# Recognition of a MIP18 family-like domain by a helical minibinder

A methionine near the end of the target's chain lay in a loop, with side chains from several binder helices gathered around it. The target was a MIP18 family-like domain-containing protein from Pseudomonadota, and its partner an 80-residue minibinder. All structures were computed, and each effect came from comparing predicted interfaces rather than from measurement.

Target sequence: MRDTAGIRAMLNQVVDPCSIATGLPISLIDMGMVTKMTLNDDGAAYLELRLTSPVCWQAANIIAQVEQVVARVPGVSKVICTVDPAAEWTPDMMAAGPRAELRRLRPMGALS

Starting binder: GPSKRERLGAGYSQIIMLRLERGFPDLAEKLTDAFLRLAEEYEDDEELEKAVADAIREIFKGRASEEQIEQYIRWFKGEN

Predicted complex (target, then binder):
């Protein structure tokens, strides 16, 4: 297993398209959407994602974008990116900074 | 660019916002279930948008002010 820091750096430039609707573009990494990231000695990169909701129907677009950017990482010879439909995403999986900023920009108000 | 249905899914931002409100998992579950059911029921995206907006009103009734509910609907629609 080889180091994945280069893959992580490239994925941190890929914005979750669902986050754009909130007015705060947040990367797949900062959203906590990447559940598996491995780079085999033969150069095969395996990525698994979880989507922020079952109604986020942009999975194919996200997969294509991930495959495009990860293929440019030195030492990567092929990219296999899948979505795990059983993995549940929750806001606690976001990086703390972006989560706090999203809460500030889109407060839900006083709920009872 | 994305289809209207894809934009409505992305406008699911109020559900992301509900998940940031950790004390209200019942509202997040109800809205998610409603959206999935309505998406199967309505082929027309304008009808789906209206039906989900109505579900937001029903689910949040008594849990938020009318002004707050209408703001959530604007966010769902991708508006300010």
């Amino acid at each position: 297993m080889r180091d994945t820091a280069g893959i992580r750096a490239m994925l941190n430039q890929v914005v979750d398209p669902c986050s754009i609707a909130t007015g705060l573009p947040i990367s797949l990494i900062d959203m906590g959407m990447v559940t598996k990231m491995t780079l085999n000695d033969d150069g095969a990169a395996y990525l698994e994602l979880r989507l922020t909701s079952p109604v986020c129907w942009q999975a194919a677009n996200i997969i294509a974008q991930v495959e495009q950017v990860v293929a440019r990482v030195p030492g990567v010879s092929k990219v296999i990116c899948t979505v795990d439909p059983a993995a549940e995403w929750t806001p606690d999986m976001m990086a703390a900074g972006p989560r706090a900023e999203l809460r500030r920009l889109r407060p839900m108000g006083a709920l009872s | 660019g994305p289809s209207k249905r894809e934009r409505l899914g992305a406008g699911y931002s109020q559900i992301i916002m509900l998940r940031l409100e950790r004390g209200f998992p019942d509202l997040a579950e109800k809205l998610t279930d409603a959206f999935l059911r309505l998406a199967e029921e309505y082929e027309d995206d304008e009808e789906l948008e209206k039906a989900v907006a109505d579900a937001i009103r029903e689910i949040f009734k008594g849990r938020a002010s009318e002004e707050q509910i209408e703001q959530y609907i604007r966010w769902f629609k991708g508006e300010n």

Each design was made from, and compared with, the best binder up to that point, called the parent sequence. All substitutions were in the binder.

## 1. S13A and R19L

In helix 1, S13 had rested against target T22, while R19 met target P91 and W89, hydrogen-bonding to the latter's backbone. Once S13A and R19L were made, the predicted interaction was strengthened, and both were carried forward. A13 grazed target S53, V55 and C56, L19 lay against target M108, and binder Q14 gained a hydrogen bond to the backbone of target A21. These different partners suggested a reseated helix, which neither substitution could be credited with alone.

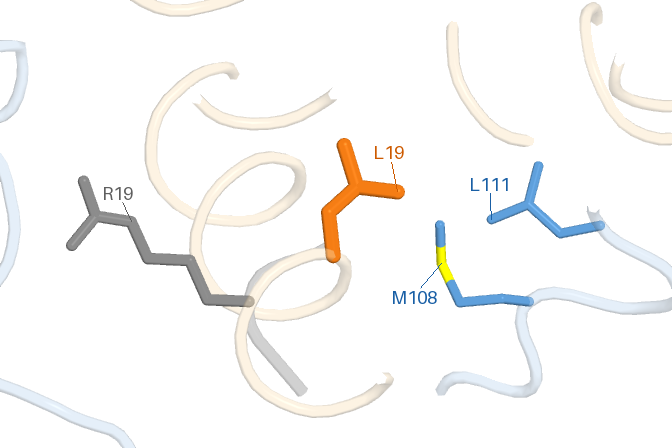
R19L near target M108 and L111, with the old binder laid onto the new pose (old side chain gray, new orange, target residues blue). The close-ups each come from a single predicted structure, whose polar contacts are dashed; the text follows the consensus of the predictions, so the two can differ.

## 2. F24H and T32S

The loop residue F24 had contacted target L111 and S112, and T32 in helix 2 had brushed target P54 and V55. The binder was altered by F24H and T32S, and its predicted grip was thereby loosened. H24 retained only L111, and S32 only a faint contact with P54. The more polar replacements probably suited these nonpolar partners less well.

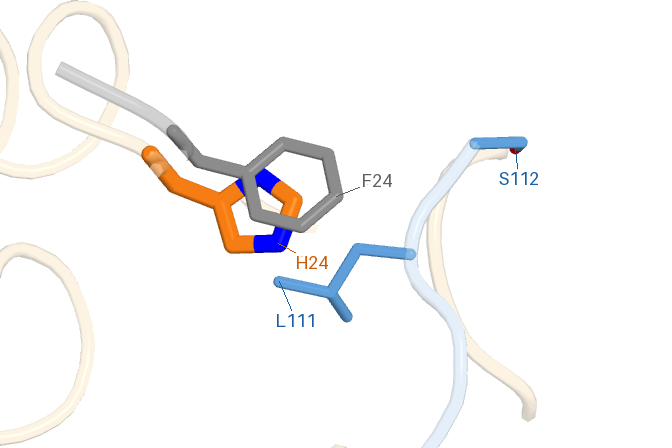
F24H beside target L111 and S112.

## 3. L20Y and Y72L

L20 in helix 1 had leaned on target P91, while Y72 in helix 4 met target M108 and hydrogen-bonded to its backbone. L20Y with Y72L greatly weakened predicted binding. The binder could not be placed reliably, so crowding by the new tyrosine and loss of the old hydroxyl remained only possible causes.

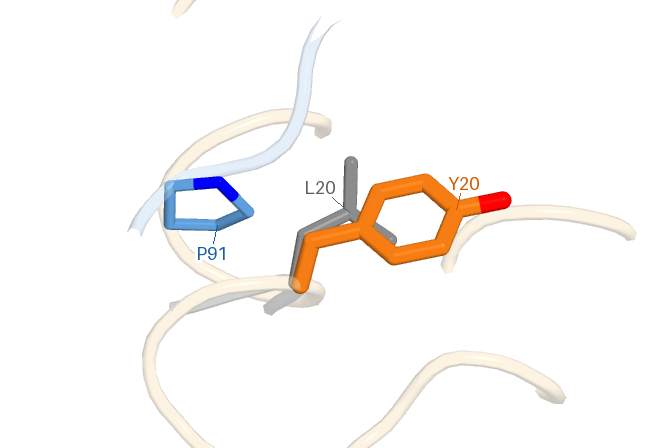
L20Y near target P91, with the variant laid onto the parent's pose.

## 4. E21D

E21 in helix 1 had touched target P91 and formed salt bridges with target R99 and R103. Once E21D was made, the computed interaction was strengthened, giving a new parent sequence. Aspartate kept both bridges, and binder W75 gained contact with target P107. Being one methylene shorter, aspartate may have presented the same charge with less flexibility to give up.

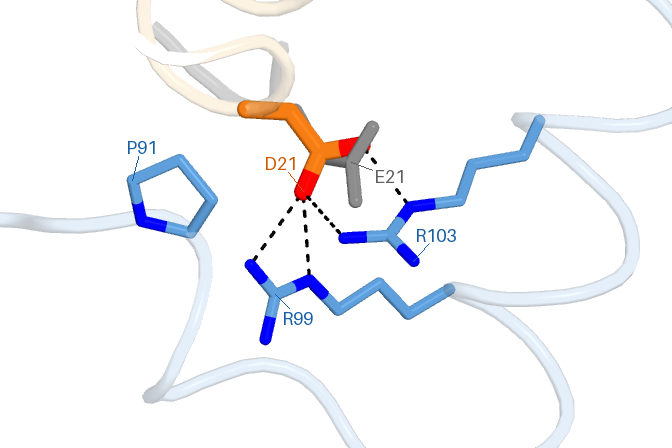
E21D among target P91, R99 and R103.

## 5. G11W and D21W

G11 in helix 1 had scarcely reached target A21, whereas D21 paired with target R99 and R103. The binder received G11W and D21W, and its modelled grip was greatly loosened. W11 met target A21, T22 and R106, and W21 spread over target P91, M94, R99, L102 and R103. The added packing apparently could not offset the lost salt bridges, or bulk at position 11 carried its own cost.

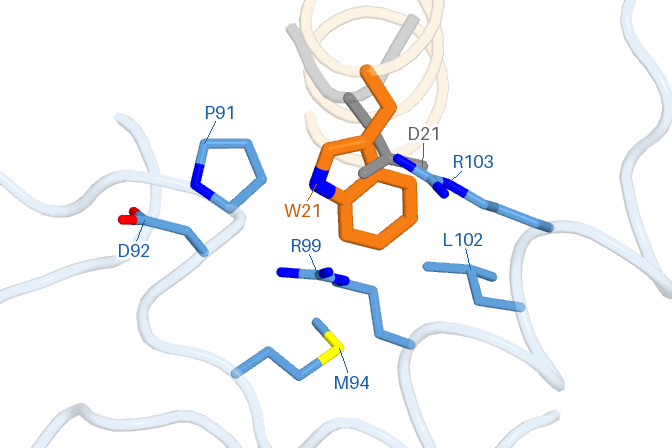
D21W with target P91, M94, R99, L102 and R103.

## 6. G11Y and L19F

In helix 1, G11 had skimmed target A21 and L19 had rested on target M108. G11Y with L19F sharply weakened predicted binding. No dependable pose emerged to explain why, although this design and the previous one both suggested little room for a ring at position 11.

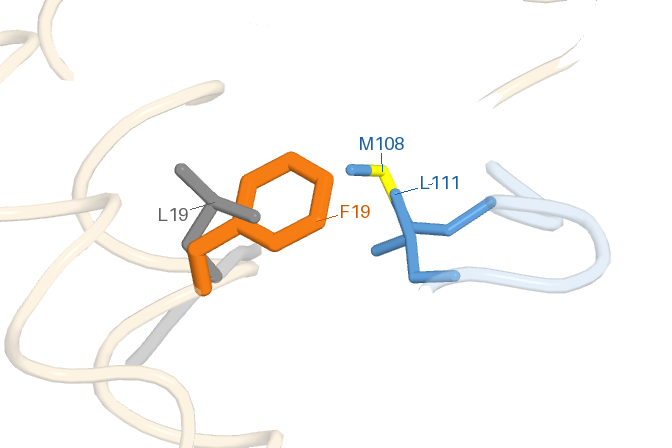
L19F near target M108 and L111, with the variant superposed on the parent's pose.

## 7. A13Q and G62Q

A13 in helix 1 had lightly touched target S53 and V55, as the loop residue G62 had target S112. Once A13Q and G62Q were made, the predicted interaction was undermined. Q13 reached target C18 and C56, while Q62 stayed peripheral. Binder Q14 lost its bond to target A21, perhaps because its larger neighbour nudged the helix.

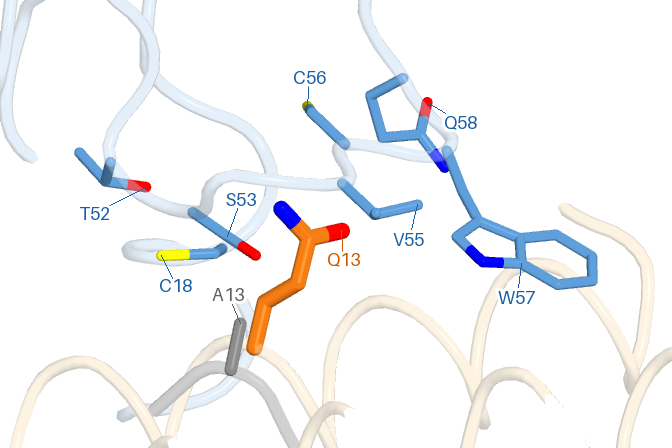
A13Q amid target C18, S53, V55 and C56.

## 8. I16Y and M17I

Midway along helix 1, I16 had contacted target V55, and M17 target W89 and L102. The binder was altered by I16Y and M17I. Its predicted grip was thereby tightened, and both entered the parent sequence. Y16 lay over target S53 and P54, I17 met target T52 and W89, and binder Y12, A13 and L20 gained contacts. Aromatic rings often pack well on proline, but the benefit could have come from either substitution.

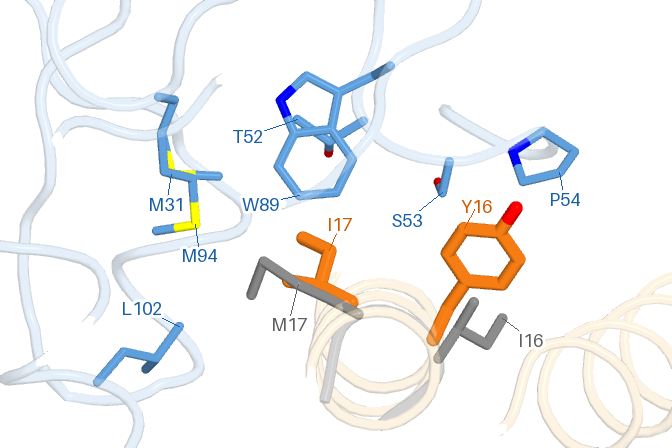
M17I and I16Y with target T52, S53, P54, W89 and L102.

## 9. W75I

W75 in helix 4 had lain against target R106 and P107. W75I alone greatly weakened predicted binding. Isoleucine reached only R106, and binder Q14 lost its hydrogen bonds to target A21 and R106. The broad indole probably both covered the target loop and steadied the arginine for Q14.

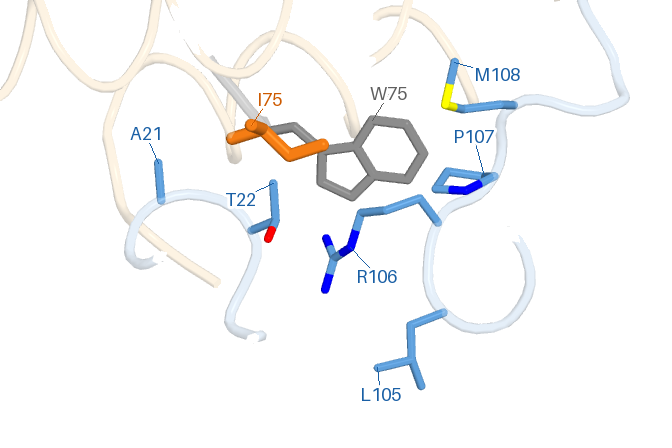
W75I near target R106, P107 and M108.

## 10. L19H and L48F

L19 had contacted target M108, while L48 in helix 3 hardly reached target W57. Once L19H and L48F were made, the computed interaction was severely undermined. H19 still met M108 and F48 settled against W57, but binder L18 lost target L102 and M108, and binder F60 lost target L111. Either substitution may have disturbed this nonpolar cluster.

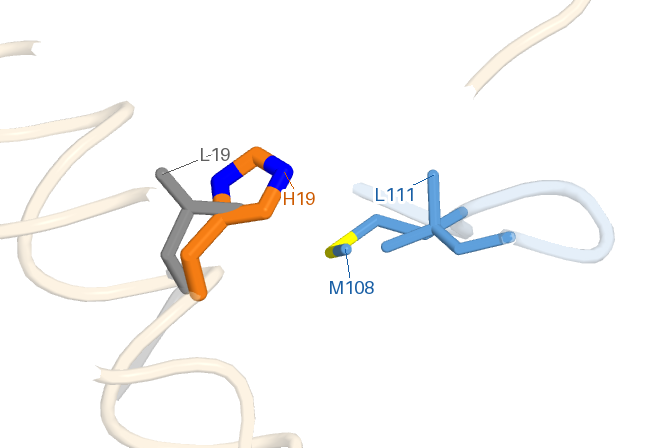
L19H beside target M108 and L111.

## 11. D21N and L36M

D21 had bridged target R99 and R103, and L36 in helix 2 had touched target V55. The binder took on D21N and L36M, and its predicted grip became far looser. M36 kept V55, while N21 made hydrogen bonds but no salt bridges. Since asparagine nearly matches aspartate in shape, lost charge was the likelier cause.

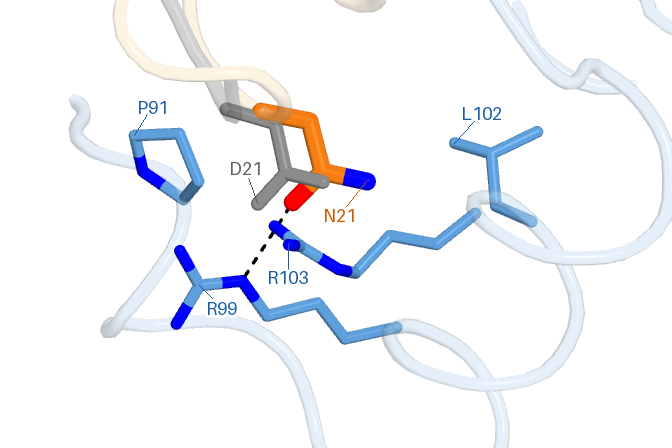
D21N among target P91, R99, L102 and R103.

## 12. A64G

The loop residue A64 had only glanced off target A110 and L111. A64G greatly weakened predicted binding. Glycine still brushed L111, but target M108 lost its contact with binder L19 and its hydrogen bond with binder Y72. The local contacts explained little; a more flexible loop may have unsettled the adjoining helix.

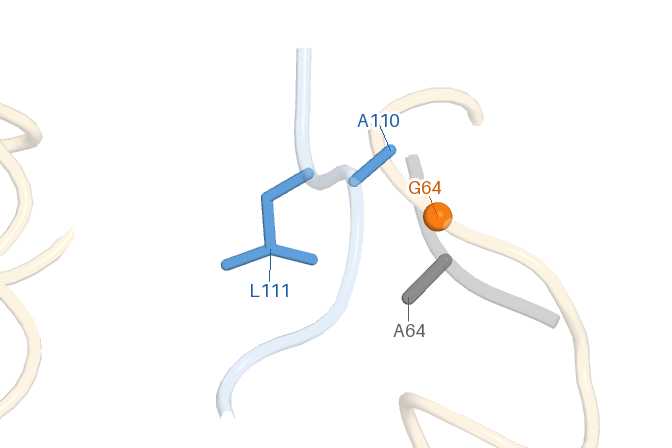
A64G next to target A110 and L111.

## 13. L18E and D21Q

L18 in helix 1 had nestled among target L102, R106 and M108, a turn away from the salt bridges of D21. Once L18E and D21Q were made, the modelled interaction was badly undermined. E18 lost L102, and Q21 retained only target P91. Adding charge at a largely nonpolar site and removing it beside the arginines could both have been costly.

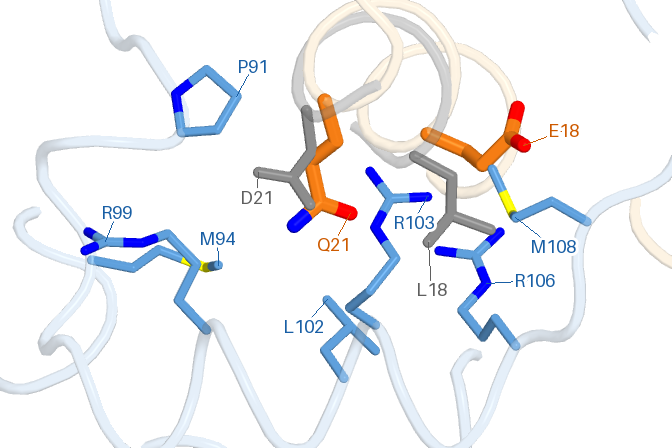
D21Q and L18E with target R99, L102, R103, R106 and M108.

## 14. R63Q and W75S

The loop residue R63 had hydrogen-bonded to the backbone of target S112, and W75 had covered target R106 and P107. The binder was altered by R63Q and W75S, which greatly loosened its predicted grip. Q63 merely skimmed the target's tail, and S75 exchanged packing for a hydrogen bond to R106. Given design 9, losing the indole may have sufficed.

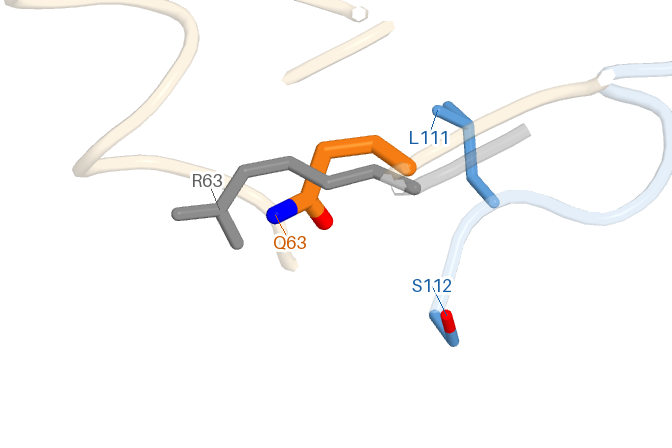
R63Q beside target L111 and S112.

## 15. Y16T and I17L

Y16 had covered target S53 and P54, and I17 had met target T52 and W89. Y16T with I17L weakened predicted binding. T16 made no lasting contact, and L17 kept only W89. Threonine was probably too short, while leucine's different branching may have drawn it away from T52.

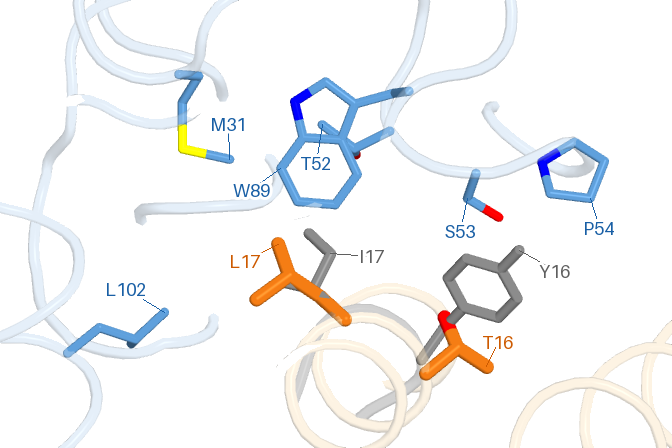
I17L and Y16T with target T52, S53, P54 and W89.

## 16. E6W and L18A

Early in helix 1, E6 had grazed target Q58 and N61; further along, L18 had engaged target L102, R106 and M108. Once E6W and L18A were made, the predicted interaction was severely undermined. W6 rested on Q58, but A18 reached only M108. A contact at the rim seemingly could not replace packing at the centre.

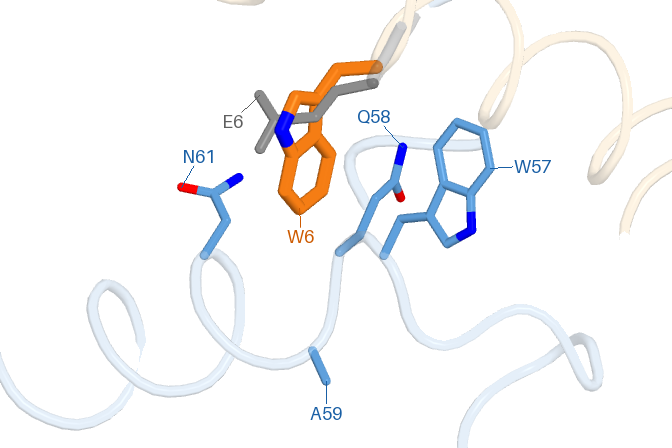
E6W near target W57, Q58 and N61.

## 17. Q14E and L18Y

Q14 in helix 1 had hydrogen-bonded to target R106 and the backbone of target A21, while L18 met target L102, R106 and M108. The binder received Q14E and L18Y, and its computed grip was greatly loosened. E14 formed a salt bridge with R106 and Y18 bonded to the backbone of target G109, yet the A21 bond and L102 contact vanished. Charged glutamate cannot donate a hydrogen bond as glutamine does, and tyrosine may have been too large.

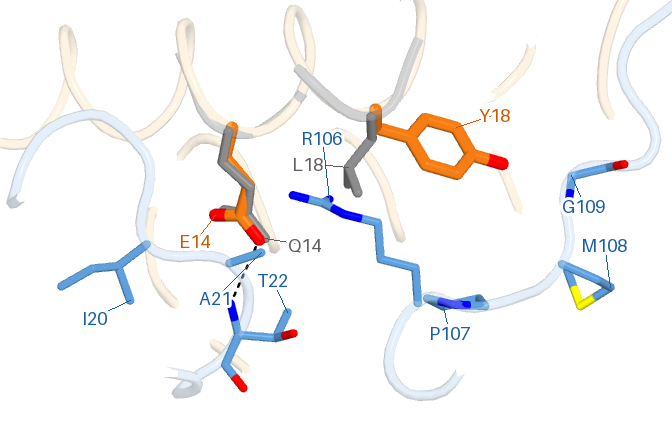
Q14E and L18Y with target A21, T22, R106, M108 and G109.

## 18. Y12F and Y16Q

In helix 1, Y12 had contacted target V55, and Y16 target S53 and P54. Y12F with Y16Q had essentially no effect on predicted binding, and the parent sequence was retained. F12 kept V55, suggesting a dispensable hydroxyl. Q16 hydrogen-bonded to S53, which may have compensated for losing P54.

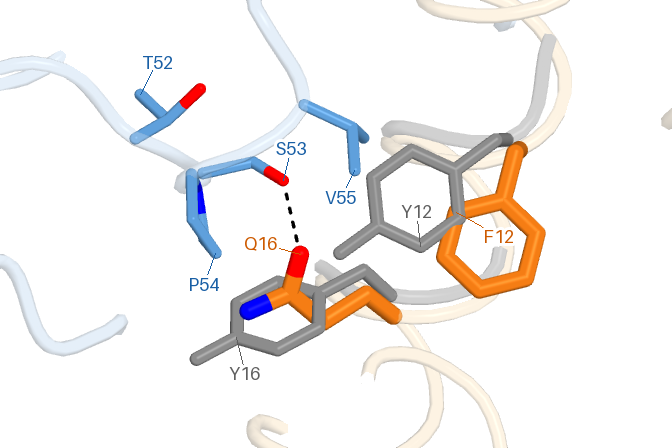
Y16Q and Y12F alongside target S53, P54 and V55.

## 19. F24E and F35Y

F24 had touched target L111 and S112, and F35 in helix 2 target V55 and W57. Once F24E and F35Y were made, the predicted interaction was greatly undermined. E24 kept only L111 and Y35 only W57, with which binder R5 and A39 lost contact. Added polarity probably suited one or both nonpolar patches poorly.

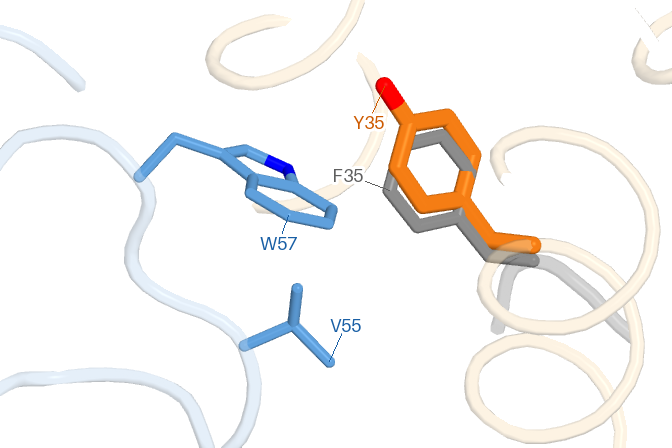
F35Y beside target V55 and W57.

## What the target favored

Design 8 was the best overall. It carried S13A, I16Y, M17I, R19L and E21D, and was predicted to bind far better than the starting binder.

Final sequence: GPSKRERLGAGYAQIYILLLDRGFPDLAEKLTDAFLRLAEEYEDDEELEKAVADAIREIFKGRASEEQIEQYIRWFKGEN

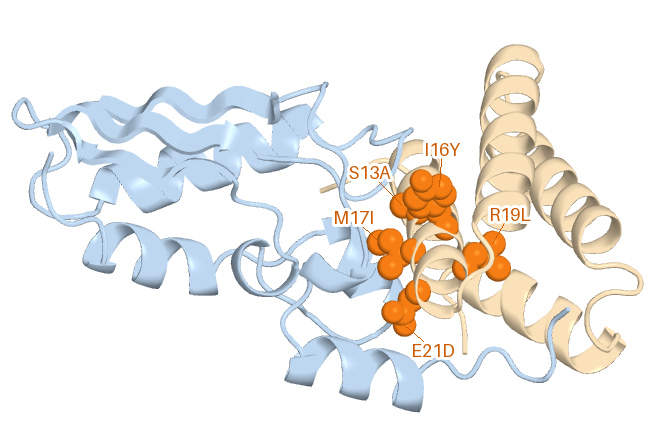
The whole final complex, with the target pale blue, the binder pale orange and the side chains that differ from the start as orange spheres.

The predictions favored an interface carried largely by binder helix 1. Position 21 called for a carboxylate, preferably aspartate, facing target R99 and R103. Leucines at 18 and 19 suited the region around target M108, glutamine at 14 linked target A21 and R106, and isoleucine at 17 fitted target T52 and W89. Position 16 accepted tyrosine or glutamine, both able to reach target S53, while the best designs kept 11 and 13 small.

Elsewhere in the binder, single substitutions supported tryptophan at 75, over target R106 and P107, and alanine rather than glycine at 64. Phenylalanines at 24 and 35 appeared to suit the nonpolar patches at either end of the site, although these preferences, like most in helix 1, rested on paired substitutions. The predictions argued against neutralizing position 21, shrinking 18 or 75, placing a ring at 11, or bringing polar groups into the nonpolar contacts at 18, 19, 24 and 35.